Q: The target is Immunity protein 50 from Pseudomonas.

Target sequence: MKHWNELDGSIFLSKIFSYPVEIGKIALFSFTIENDQPSISMDFDIPEFPDNLPEKWKSTEYNMCRTGITCNDIKDLKILNLPVHEVFTVQINRENDYFTFEAISDSASIKFNTKFISITEPTVYINGPDDYYFK

Starting minibinder: MRKKSKYSRRLRKFLMQSYLDDILIEVKKTGEYTDEVYENMRELLELLEESGIDPRDYVLRYIRKHYEFFSDEEIEILYEIKEVLSELAAQ

Every structure here, and every gain, loss or lack of effect, is a computed estimate rather than a measurement.

The first candidate carries F14H in helix 1, where the phenylalanine rests against the target's D8, F116, I117 and S118. What happens?

A: Predicted affinity increases, and this becomes the current lead. Histidine keeps those contacts and adds a hydrogen bond to D8. A ring with polar atoms probably suits a site that is partly hydrophobic and partly acidic.

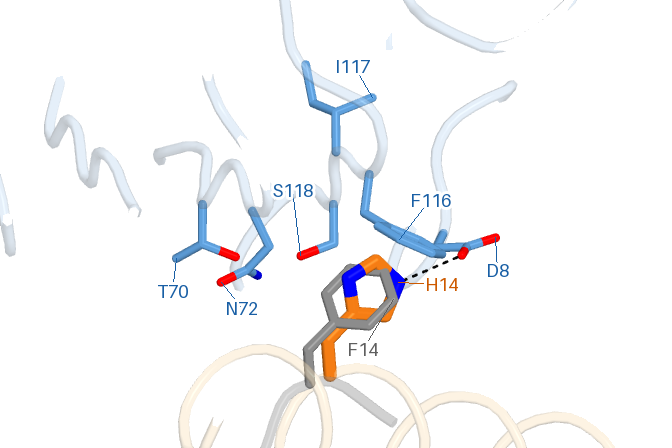
F14H, with the old side chain gray, the new one orange, and target residues including D8, F116, I117 and S118 blue. Each close-up shows one of several predicted models, with close polar atoms joined by dashes; the description keeps to bonds found in a majority of the models.

Q: In helix 3, the binder's F69 touches the target's F12, I16, W57, E121 and P122. What does F69V do?

A: It is predicted to weaken binding greatly. Valine reaches the target's F12, P54 and W57 but loses I16, E121 and P122, while binder Y62 settles against F12. Valine seems too small to fill the ring's space.

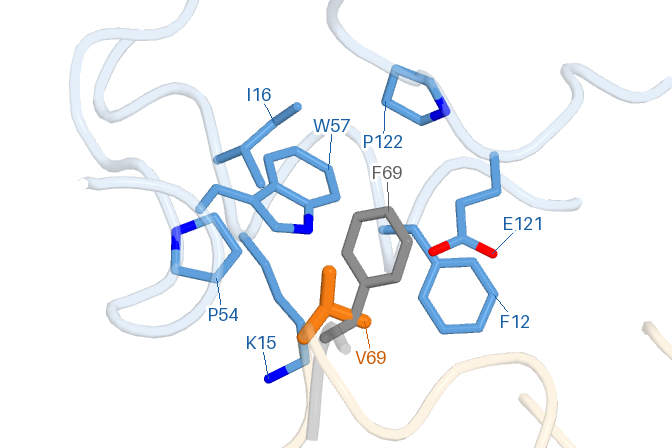
F69V among target residues F12, I16, P54, W57, E121 and P122.

Q: Y62, in the same helix, only grazes the target's F12. How does Y62W fare?

A: This candidate is a much poorer predicted binder. Tryptophan makes fuller contact with F12, but binder D21 loses the target's I11. The larger ring may disturb how the helices sit.

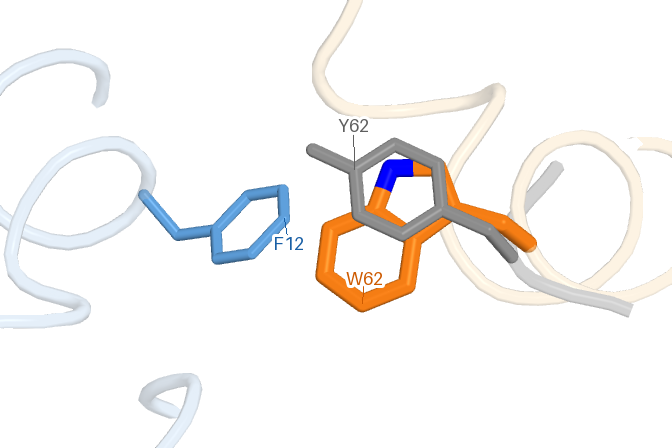
Y62W beside the target's F12.

Q: In helix 1, L11 lies against the target's N72 and F116. What about L11K?

A: Predicted affinity decreases. Lysine keeps F116 and forms a salt bridge with the target's D73, but leaves N72, and binder S8 and R9 lose contacts with the target's Q37. The new charge pair apparently cannot offset those losses.

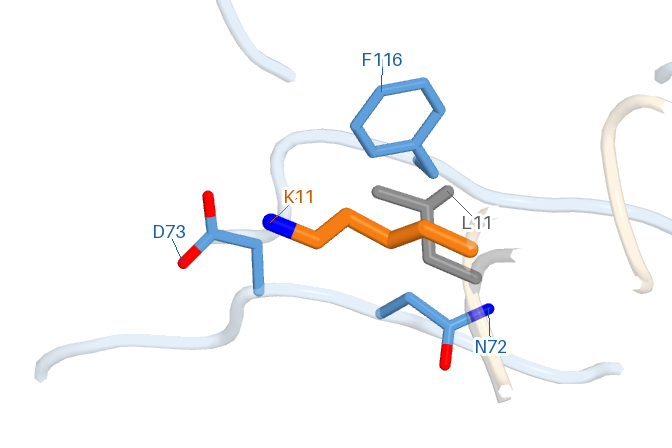
L11K with the target's N72, D73 and F116.

Q: And L11W, replacing that same leucine beside N72 and F116?

A: The modelled interface deteriorates sharply. Tryptophan keeps both and reaches the target's I117 and S118, and nearby binder residues gain contacts too. However, binder R9 and R10 lose their backbone hydrogen bonds to the target's Q37, suggesting that the bulk displaces this stretch.

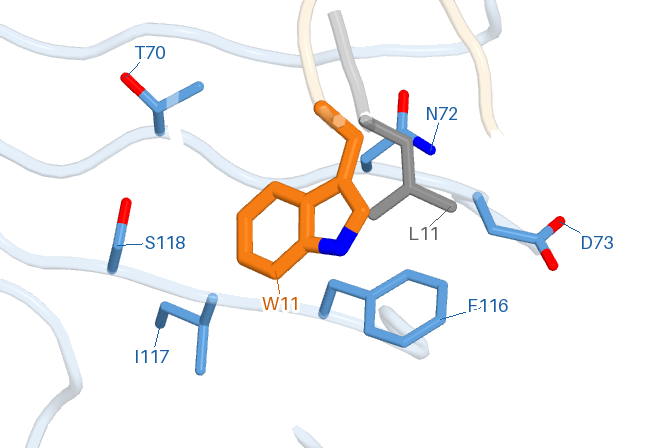
L11W near the target's N72, F116, I117 and S118.

Q: What if that leucine's place against N72 and F116 goes to asparagine, in L11N?

A: Predicted affinity is about the same, so the current lead keeps leucine. Asparagine touches F116 and hydrogen-bonds to the target's D73. The backbone bonds to Q37 vanish here too, so their loss alone cannot explain the tryptophan result. A compact side chain may simply fit better, and a new bond from binder R10's side chain to Q37 may compensate.

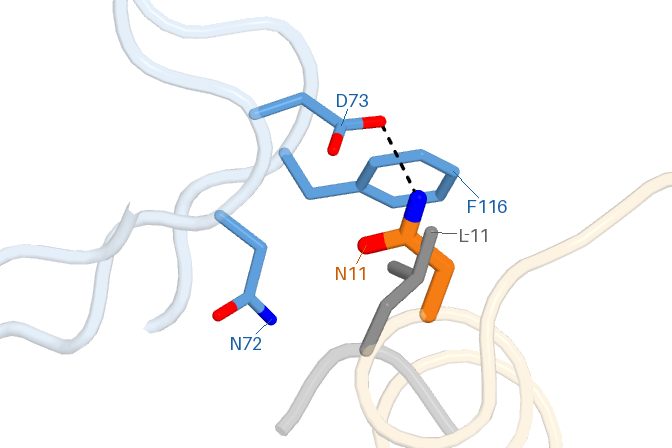
L11N alongside the target's N72, D73 and F116.

Q: R9 in helix 1 makes a salt bridge with the target's E34 and a backbone hydrogen bond to its Q37. What follows from R9L?

A: Predicted binding is essentially unchanged. The salt bridge goes while the backbone bond stays, which suggests that this charge pair adds little.

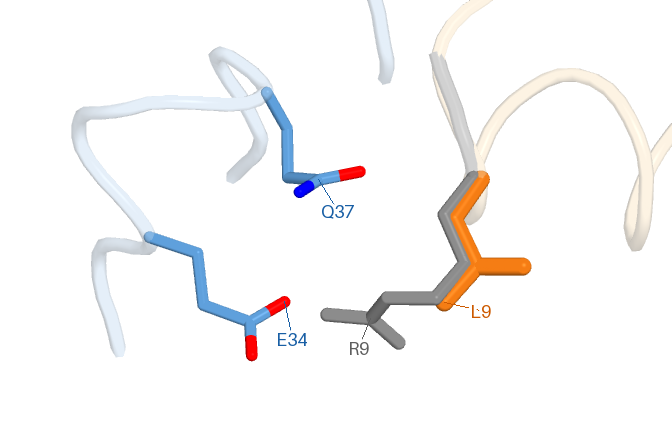
R9L with the target's E34 and Q37.

Q: How about R9N, replacing the same partner of E34 and Q37 with a polar residue?

A: It is predicted to bind about as well as the current lead, which retains arginine. Again only the backbone bond remains, and it evidently needs no particular side chain.

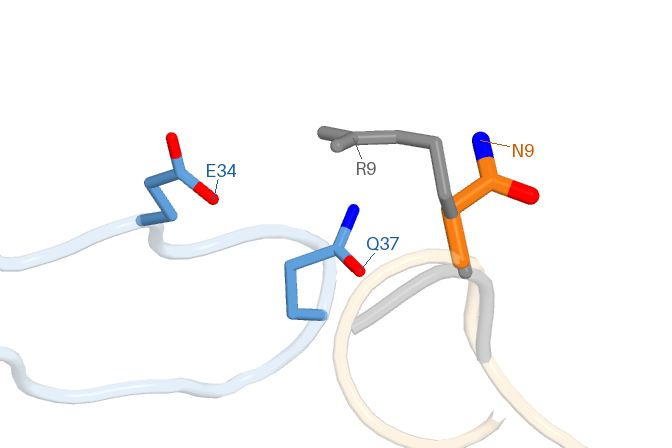
R9N next to the target's E34 and Q37.

Q: The binder's loop residue F70 nestles against the target's F12 and K15, with a backbone hydrogen bond to its K56. What does F70E do?

A: The candidate is predicted to bind far worse. No reliable bound arrangement emerges, so its contacts cannot be described. Placing a charge against the aromatic F12 is plausibly costly.

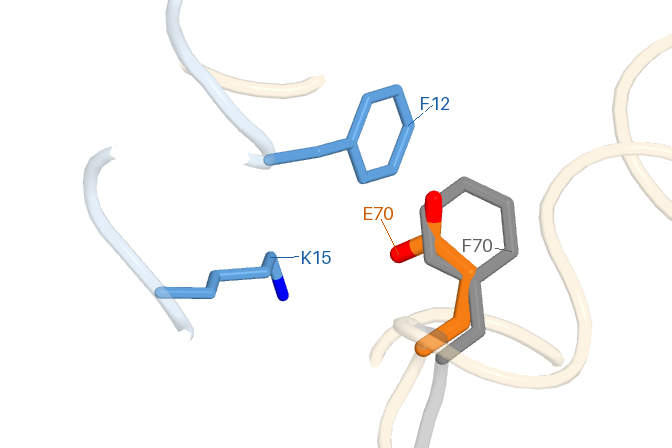
F70E with the target's F12 and K15.

Q: E74 in helix 4 forms a salt bridge with the target's K15. And with E74D?

A: Predicted affinity holds steady, and the change is not kept. Aspartate makes the same bridge, so either length of acid seems adequate.

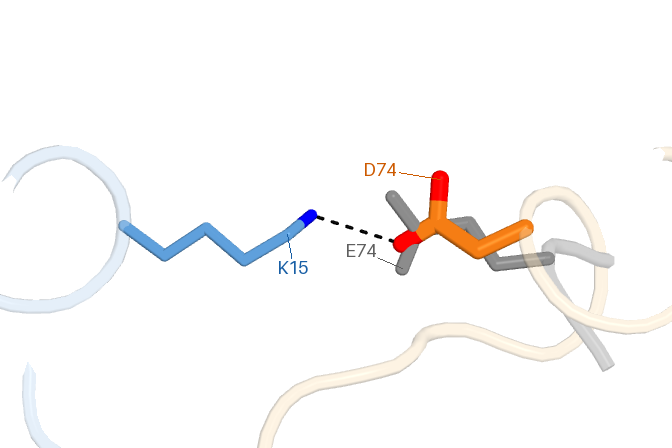
E74D beside the target's K15.

Q: R10 in helix 1 pairs with the target's E34, touches its Q37 and S39, and has a backbone bond to Q37. What about R10K?

A: This is a better predicted binder and becomes the current lead, carrying F14H too. Lysine preserves the salt bridge and the Q37 interactions, leaves S39 and now lies against E34. Its slimmer tip may fit that acid more comfortably.

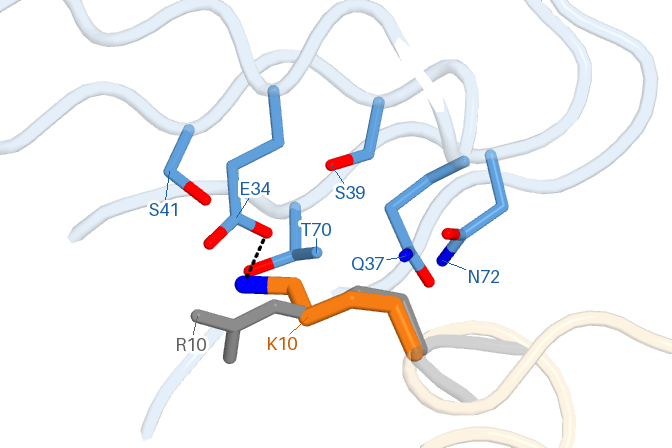
R10K among the target's E34, Q37, S39 and S41.

Q: Further along helix 1, D21 touches the target's I11. How does D21I do?

A: The change is predicted to weaken binding. Isoleucine still touches I11, but binder I25 no longer does, and binder F69 loses the target's P122. The branched side chain may shift its neighbours, despite the apparent hydrophobic match.

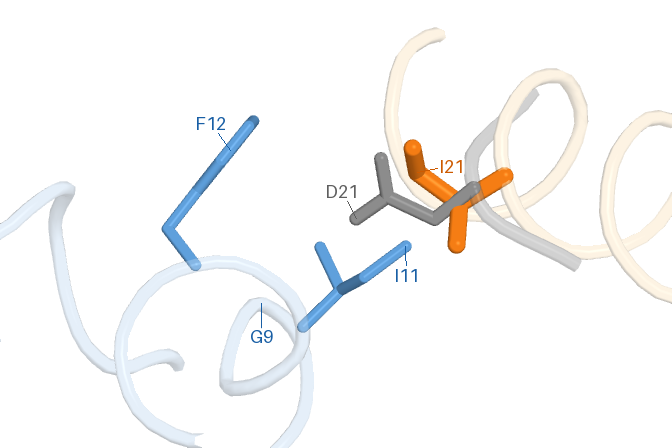
D21I near the target's G9, I11 and F12.

Q: S18, also in helix 1, just brushes the target's D8. What comes of S18A?

A: Predicted affinity hardly moves, so serine stays. Alanine rests against D8 and binder K10 gains a hydrogen bond to the target's S41, while binder R9 and Y67 lose backbone bonds to the target. These effects may cancel.

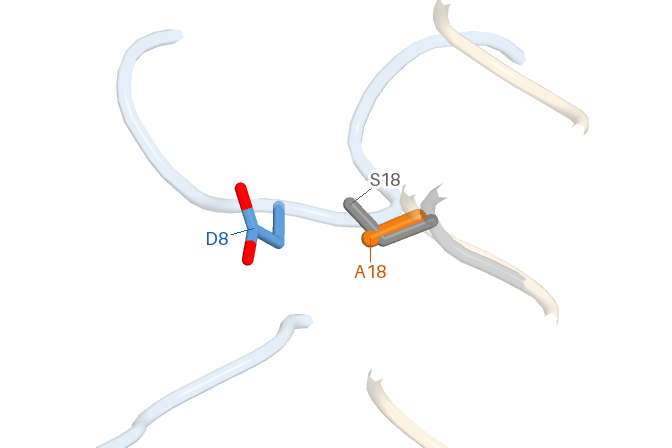
S18A next to the target's D8.

Q: Back in the loop, F70 contacts the target's F12, K15 and K56. What happens with F70H?

A: Predicted affinity decreases steeply. Histidine keeps F12 and the backbone bond to K56 but loses K15. Taken with F70E, this suggests that the site needs a large nonpolar side chain, for which a polar ring is no substitute.

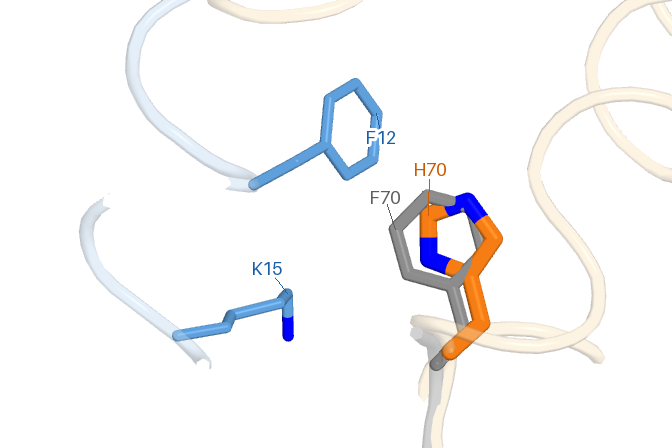
F70H alongside the target's F12 and K15.

Q: D72 in helix 4 has only glancing contact with the target's K56. What does D72L do?

A: The modelled interface is about as good as before, and the change is left out. Leucine finds no lasting partner, probably because it sits at the periphery. Binder Y67 loses its backbone bond to K56 at little apparent cost.

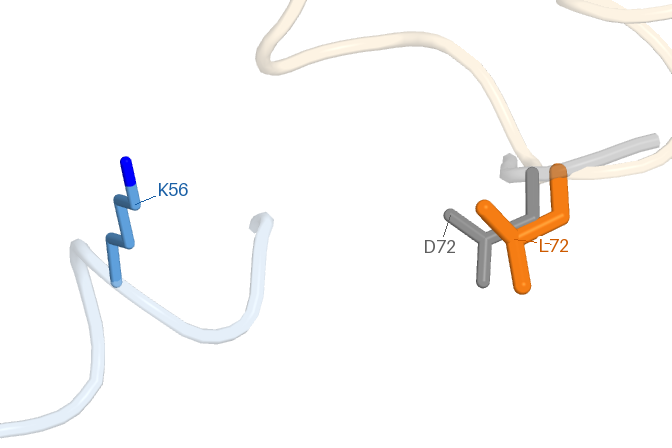
D72L with the target's K56.

Q: H66 in helix 3 touches the target's F12 and E121 and hydrogen-bonds to the latter. How does H66F fare?

A: The modelled interface improves, making this the current lead. Phenylalanine keeps both neighbours without the hydrogen bond. More hydrophobic contact beside F12 probably outweighs that loss.

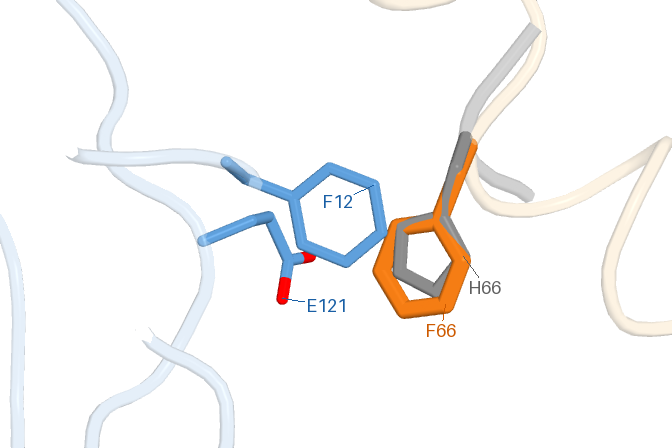
H66F beside the target's F12 and E121.

Q: Which candidate is best overall?

A: The one combining F14H, R10K and H66F. It is a far better predicted binder than the starting design, and its interface is modelled with confidence.

Its sequence: MRKKSKYSRKLRKHLMQSYLDDILIEVKKTGEYTDEVYENMRELLELLEESGIDPRDYVLRYIRKFYEFFSDEEIEILYEIKEVLSELAAQ

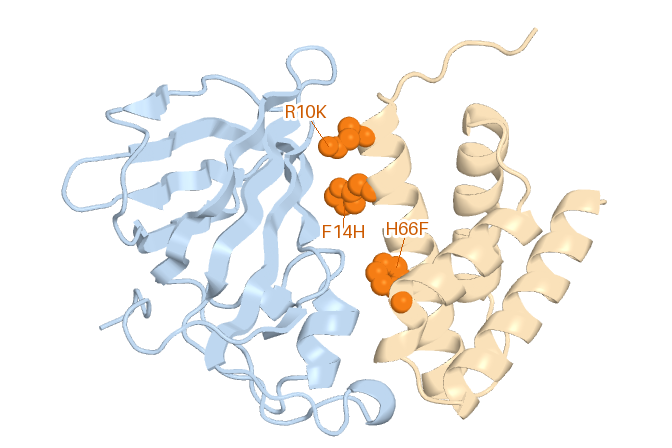
The whole final complex, with the target pale blue, the binder pale orange and the side chains changed by R10K, F14H and H66F as orange spheres.

Q: What does this target want from a binder?

A: The predictions favor phenylalanines at binder positions 66, 69 and 70, gathered around the target's F12, with F69 also reaching its I16 and W57. Helix 1 is best served by more mixed chemistry: histidine at 14 to bond with the target's D8, lysine at 10 to pair with its E34, and a compact leucine or asparagine at 11 against its F116. Either acid at 74 can meet the target's K15, and binder positions 9, 18 and 72 tolerate the changes tried.

The predictions argue against shrinking the binder's F69, making F70 polar, placing tryptophan at 11 or 62, lysine at 11 or isoleucine at 21. They also suggest that an added contact is only worthwhile if the rest of the interface can accommodate it.